Interface edits in an antibody Fv designed against a bacterial MGMT family protein

The target was a bacterial protein of the MGMT family, with the sequence: MSWDPVYKLVKQIPRGRVTTYGALAKALRLRGGARTAGRALAATPTGRGIPWHRVVGDRGKLLIPEPYASLQRKLLESEGVKIVEFRVDFAKHGWTPKGAAKKAKRNVGGKKKKTR

The starting Fv comprised heavy (HC) and light (LC) chain variable domains: VH: QVQLQESGPGLVKPSETLSLTCTVSGGLISLIFDMWGWIRQPPGKGLEWIGSILGAGETSYNPSLKSRVTISVDTSKNQFSLKMNSMTAADTAVYYCARSDSQLFEAGERISSPTFEYWGQGTLVTVSS VL: QSALTQPPSVSGAPGQRVAISCTGSSANIGAYGGAHWYQQLPRTAPKLLIYGKNKRPSGVPDRFSGSQSGTSASLVITGLQPEDEADYFCQSYDTSTQAFVFGTGTKVTVL

The predicted pose of the binder on its target:
Amino acid sequence: MSWDPVYKLVKQIPRGRVTTYGALAKALRLRGGARTAGRALAATPTGRGIPWHRVVGDRGKLLIPEPYASLQRKLLESEGVKIVEFRVDFAKHGWTPKGAAKKAKRNVGGKKKKTR
Amino acid sequence: QVQLQESGPGLVKPSETLSLTCTVSGGLISLIFDMWGWIRQPPGKGLEWIGSILGAGETSYNPSLKSRVTISVDTSKNQFSLKMNSMTAADTAVYYCARSDSQLFEAGERISSPTFEYWGQGTLVTVSS
Amino acid sequence: QSALTQPPSVSGAPGQRVAISCTGSSANIGAYGGAHWYQQLPRTAPKLLIYGKNKRPSGVPDRFSGSQSGTSASLVITGLQPEDEADYFCQSYDTSTQAFVFGTGTKVTVL
């Protein structure tokens, strides 16, 4: 089983934006959810331009340990992403891949009654 | 399974440069979250971290040594290397290469640091006239 | 460079309990809430024994355990056996120097 679908999706995250392990898992329908996305990211190969640093935990929290947390912070800051107390402001910098977006209980402007 | 083997000279003259290579087998130097390190142990004494290189290419060095240490990777040979300038008798030690296991951060637990789970056998480097 | 402080040696008879302290600072053990532990048998490379606070890799007997409090960590060996005679090192990461740090090492002697 290859993690290539995860890396292909991660490469779509725009510079200066972040998404979550959970959002990746939902978009790809990964068995095991965010934990499985985490395993895929832990196995990220070098030399393929995969922007692993743009993947964060729920509510923008940086989850990886030092010394990798400092590297992630440095890379995100070089992209204009501000980090306060190991957390990215997801309202400003969040990005949601297709298929991971949930339908809100109330969708202003165009209601679709599906939430899951 | 990952195996590590140090190679290089066992004897270095004072003021010269030590050059060691670690050859990796059973795995590749190609994952972002692996860390590849050099650690030394003077005879009868404790362990001292010299420096590391992350799969992402970032290096870090022990502040007491960083002015004379360089660590590099050759992915085509699946090797990483240590150069240490201006060797003195105080640098006589067994030199180990080691790999840090990146899997720990995915468990969601707060871990103080990566571990050095895979070690080479070590190579004695003696600095003597 | 700073090192984590350990007693130089401890000893015990077979079957006894020994404990090894590892003393650090707020910048290392205190910042991360634990230390890793390595066993080094004579003329061999260190082997990971305890990671995190108290986790054991596969194959490490449950008579080895770790704990921590504040800026210190401890390794406990219960049911001491002759093959436990070795050097033991703790290890942490120091946020102030951005460096991995090892303890000074403890020789365990089985009487």

Numbering is sequential along each chain, and residues without an HC or LC prefix belong to the target. All structures and binding outcomes came from computation, not measurement.

The site combined a largely nonpolar patch (L41, A42, A43, W52 and Y68), a loop containing T44 and T46, and a partly charged stretch from E66 to K74. In the starting model, HC residues 30 to 33 of CDR-H1 hydrogen-bonded to the loop and covered the patch. HC M35 and HC L54 lay against P67, HC E58 formed a salt bridge with K74, and HC F105 met A42 and I64. HC P114, LC Y32 and LC Y93 gathered around E66. Each candidate was built from, and compared with, the best design so far, termed the reference.

(1) HC F33W with LC F100G came out far behind the starting design in the prediction. HC F33 had rested against L41, A42, W52 and Y68, while LC F100 in CDR-L3 only grazed P67. The candidate could not be placed reliably on the target, so no new contacts could be read. Either the bulkier ring or the loss of support within CDR-L3 may have been responsible.

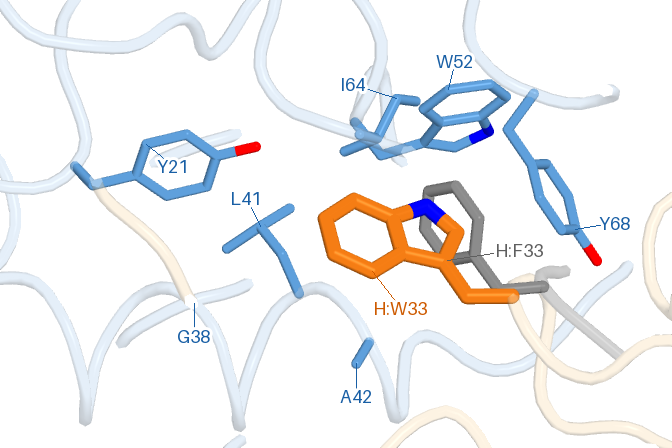
HC F33W is shown with the old side chain in gray, the new one in orange, and target residues including L41, A42, W52 and Y68 in blue. In every panel, a dashed line is a polar contact in that particular model; the text goes by what most predictions agree on, which may be fewer bonds.

(2) HC A107L, in CDR-H3, was predicted to be neutral and was not kept. The alanine had only brushed R35, and the leucine found no stable contact, so its extra nonpolar surface apparently went unused.

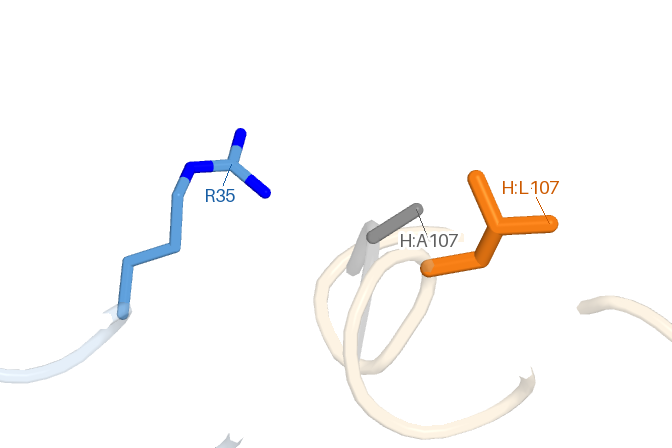
HC A107L is shown beside target R35.

(3) With HC I32V, in CDR-H1, predicted affinity rose, and the candidate became the reference. Valine retained both the main-chain hydrogen bond with T44 and the packing against T44, T46 and W52. The unchanged contacts did not explain the gain, although a β-branched side chain one carbon smaller may have fitted the loop more easily.

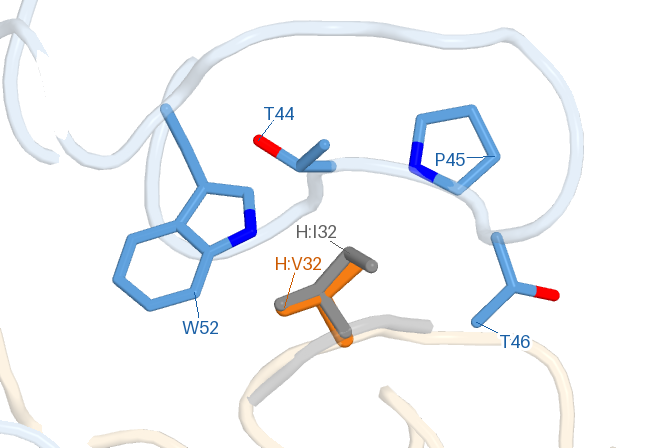
HC I32V is shown with target T44, P45, T46 and W52.

(4) Combining HC S30N with HC E109R made predicted binding stronger, and both edits were carried forward into the new reference. HC N30 reproduced the serine's backbone hydrogen bonds with T46. In CDR-H3, HC E109 had lacked a steady partner, and the arginine only just reached L63. These small differences did not account for the improvement, and neither edit could be credited alone.

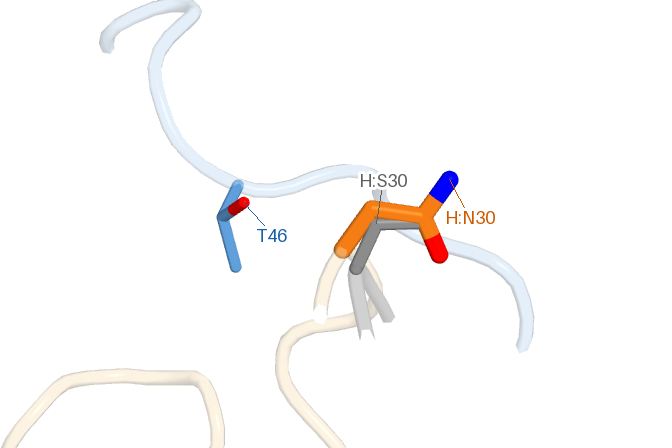
HC S30N is shown next to target T46.

(5) LC Y32G, in CDR-L1, left predicted affinity about the same and was not adopted. The tyrosine had lain against P65 and E66 and hydrogen-bonded to the E66 backbone, whereas glycine made no lasting contact. New packing of HC P114 against Y68 and LC Y93 against P67 may have compensated, although HC R109 also drew near the like-charged R35.

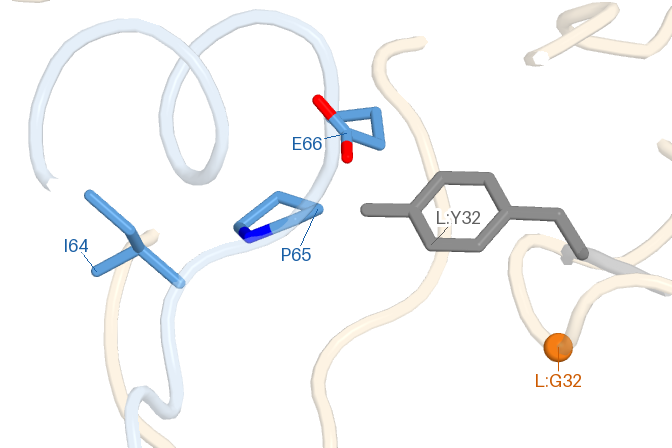
LC Y32G is shown with target I64, P65 and E66.

(6) The CDR-H2 pair HC L54A and HC G55N was predicted to be deleterious, and the reference stood. HC A54 still met Y68, HC N55 skimmed T46 as the glycine had, and HC A56 gained contact with Y68. Alanine may have covered less of the ring, or the loop may have needed glycine's backbone freedom, but the two effects were not separated.

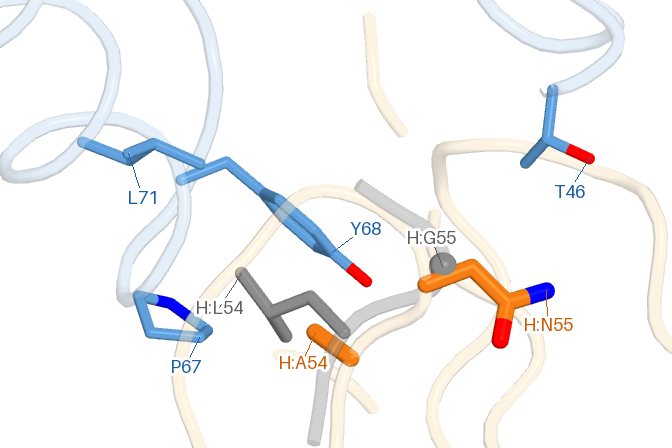
HC L54A and HC G55N are shown with target T46, P67, Y68 and L71.

(7) HC F105L together with HC I111S came out level in the prediction, and neither CDR-H3 edit was retained. HC F105 had contacted Y21, G38, L41, A42 and I64, none of which the leucine held. HC S111 lightly touched P65, where isoleucine had made no steady contact. The contacts did not explain why so much packing could be lost without evident cost.

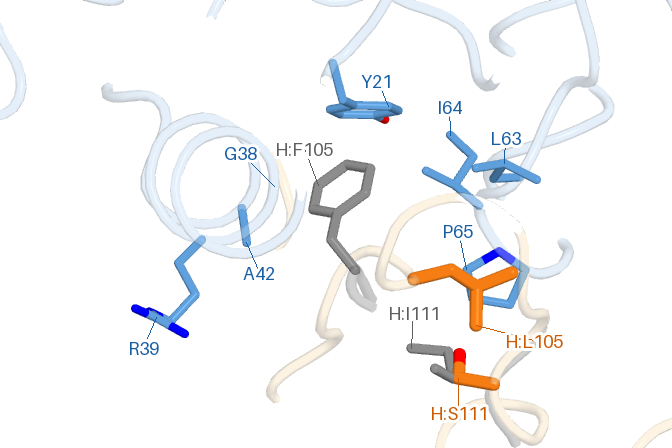
HC F105L and HC I111S are shown with target residues including Y21, G38, A42, I64 and P65.

(8) When HC F33W was paired with HC L54P, predicted affinity fell sharply, and the candidate was discarded. Tryptophan kept the phenylalanine's contacts, including the backbone hydrogen bond to Y68, and added Y21 and I64. HC P54 stayed against Y68, but HC E58 lost its packing with L71. The larger ring may have crowded the patch, or proline may have distorted CDR-H2.

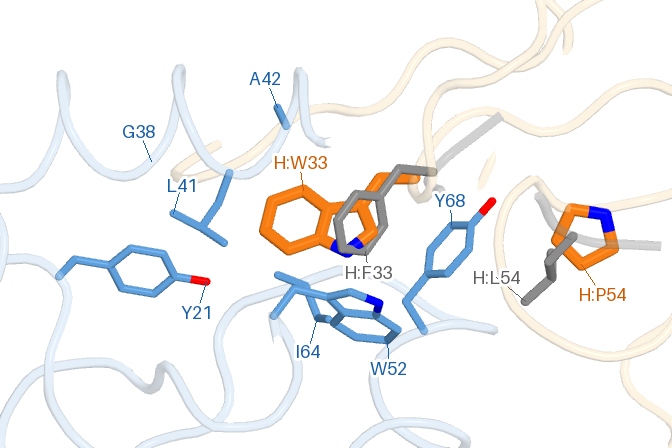
HC F33W and HC L54P are shown with target residues including Y21, W52, I64 and Y68.

(9) HC A107Y made no appreciable difference to predicted binding, so alanine remained. Tyrosine packed against A34 and R35, which alanine had scarcely reached. Taken with the leucine of candidate 2, this suggested a peripheral position where added bulk was tolerated but contributed little.

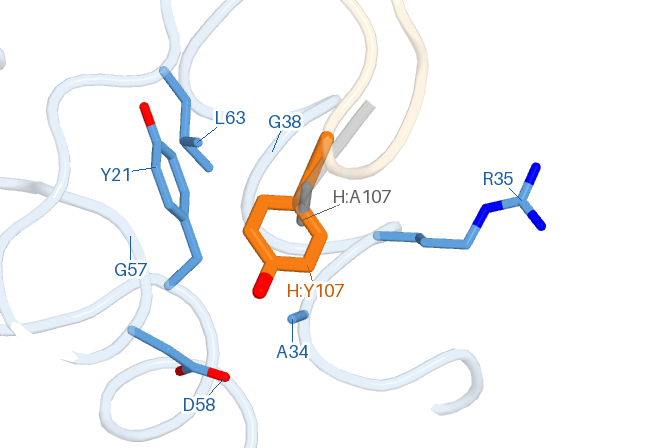
HC A107Y is shown with target residues including Y21, A34, R35 and G38.

(10) For HC F33Y with LC Q98Y, predicted binding was much weaker, and both edits were dropped. HC Y33 preserved the former contacts and also reached I64, but may have paid a desolvation cost for placing a hydroxyl in nonpolar surroundings. In CDR-L3, the hydrogen bond from LC Q98 to S70 gave way to a glancing tyrosine contact, offering a second possible cause.

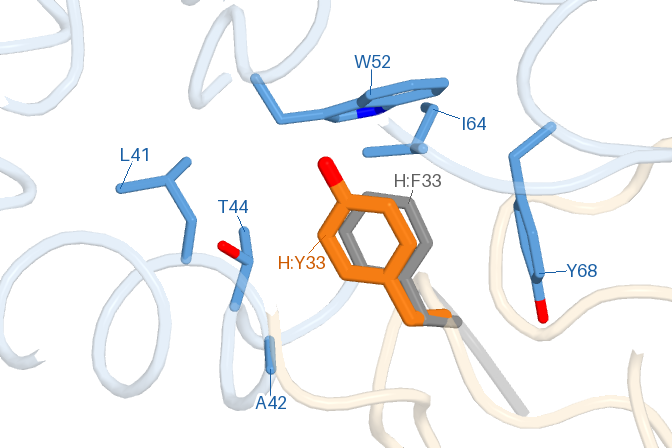
HC F33Y is shown among target residues including L41, W52, I64 and Y68.

(11) HC F33V plus HC F105L came out far behind the reference in the prediction and was set aside. Valine held A42 and Y68, along with the backbone hydrogen bond, but no longer reached L41 or W52. HC L105 lay against R35 instead of the phenylalanine's partners, and LC Y32 lost its packing with E66. Removing both rings probably left the nonpolar patch poorly covered.

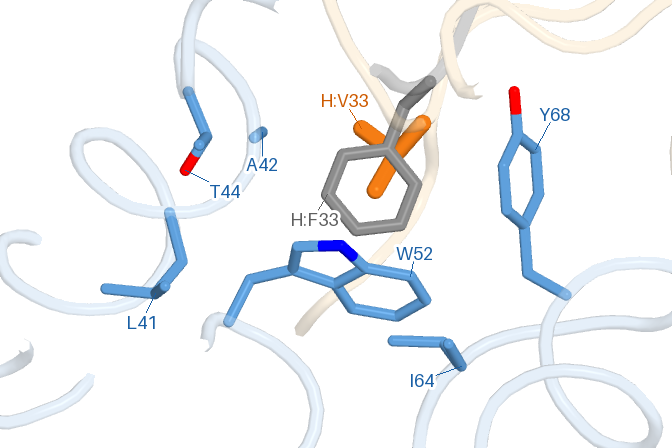
HC F33V is shown with target residues including L41, A42, W52 and Y68.

(12) With HC F33W and HC S102Y, predicted affinity decreased greatly, leaving the reference unchanged. Tryptophan gained I64 and lost the packing against Y68, although the backbone hydrogen bond persisted. In CDR-H3, HC Y102 settled against P65 and Y68, which serine had only skirted. Tryptophan had now accompanied a large loss with three different partner edits, implicating it without isolating it.

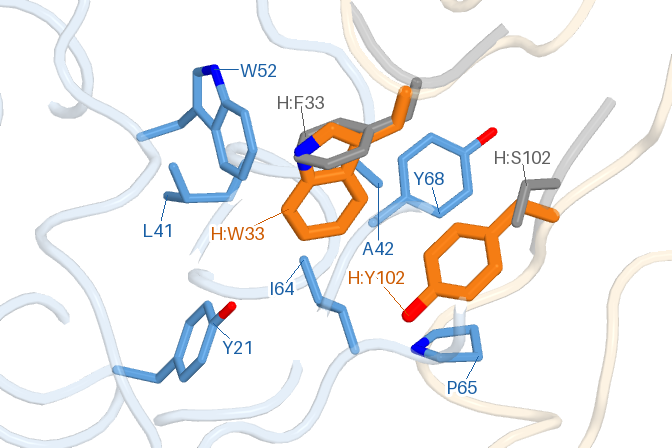
HC F33W and HC S102Y are shown with target residues including W52, I64, P65 and Y68.

(13) The single CDR-H1 edit HC M35R was predicted to be strongly deleterious and was rejected. Methionine had packed against P67, whereas arginine made only marginal contact with P67 and Y68. New contacts of HC P114 with Y68 and LC Y93 with P67 did not offset the change. The nonpolar proline ring probably suited methionine better than a charged group that found no salt bridge on the target.

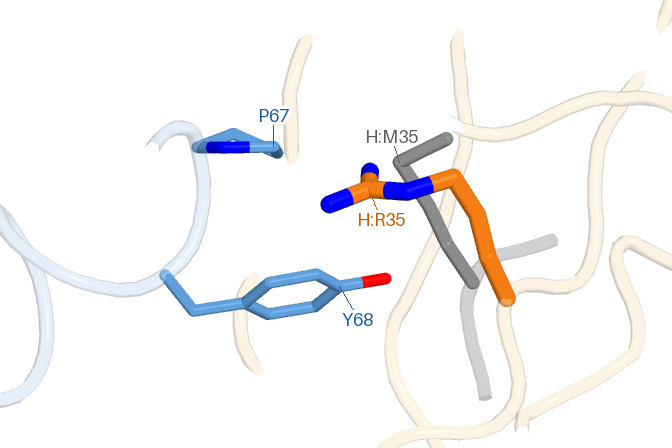
HC M35R is shown beside target P67 and Y68.

(14) HC F105L alone was neutral in the prediction and was not carried forward. Leucine gave up the ring's packing against Y21, G38, L41, A42 and I64 for a faint contact with L63. This agreed with candidate 7 and suggested that the loss in candidate 11 arose from HC F33V, alone or in combination with the leucine.

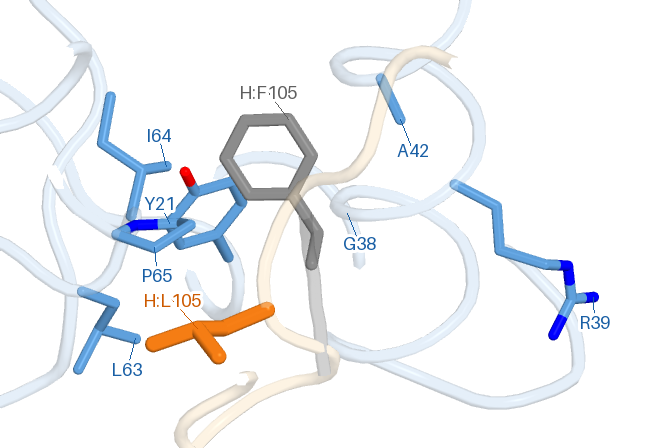
HC F105L is shown with target residues including Y21, G38, A42, L63 and I64.

(15) After LC Y93D, in CDR-L3, predicted affinity decreased, and the tyrosine was kept. Its ring had rested against E66, whereas aspartate made no stable contact. LC Y32 also lost its packing with E66, and HC R109 approached the positively charged R35. Replacing an aromatic surface with a carboxylate near the acidic E66 plausibly added repulsion to the loss of packing.

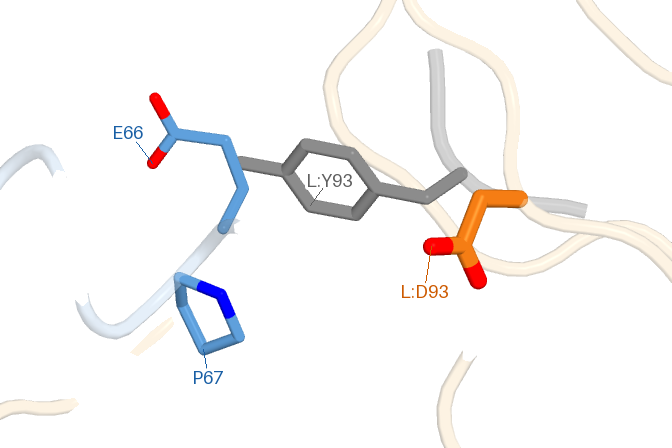
LC Y93D is shown with target E66 and P67.

The best design overall was candidate 4, carrying HC S30N, HC I32V and HC E109R. Its interface was modelled with confidence, and its predicted binding was much stronger than that of the starting Fv.

Final sequence: VH: QVQLQESGPGLVKPSETLSLTCTVSGGLINLVFDMWGWIRQPPGKGLEWIGSILGAGETSYNPSLKSRVTISVDTSKNQFSLKMNSMTAADTAVYYCARSDSQLFEAGRRISSPTFEYWGQGTLVTVSS VL: QSALTQPPSVSGAPGQRVAISCTGSSANIGAYGGAHWYQQLPRTAPKLLIYGKNKRPSGVPDRFSGSQSGTSASLVITGLQPEDEADYFCQSYDTSTQAFVFGTGTKVTVL

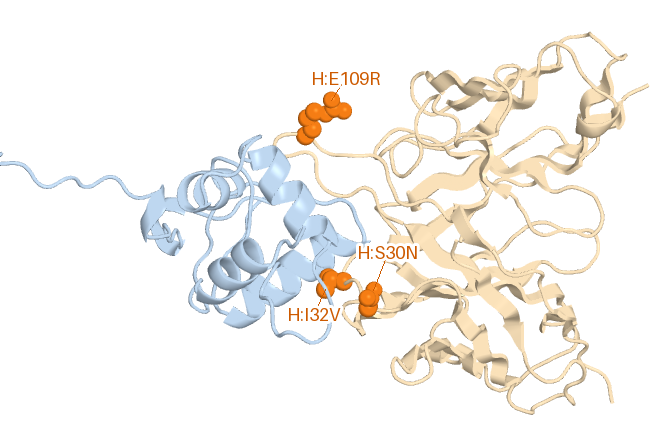
The final complex is shown with the target in pale blue, the binder in pale orange, and the side chains that differ from the start as orange spheres.

The predictions favored a CDR-H1 whose backbone hydrogen-bonded to T44 and T46, with valine at HC 32, phenylalanine at HC 33 against L41, A42, W52 and Y68, and nonpolar methionine at HC 35 against P67. They also favored an aromatic LC Y93 beside E66, HC L54 with HC G55 near Y68, and HC N30 with HC R109, each pair tested only jointly. The HC E58 salt bridge to K74 and the LC Q98 hydrogen bond to S70 were present, but their value was not isolated. HC 105, HC 107 and LC 32 tolerated substitution, even where contacts disappeared. The predictions argued against arginine at HC 35, aspartate at LC 93 and, on the evidence of paired edits, a larger, smaller or more polar side chain at HC 33.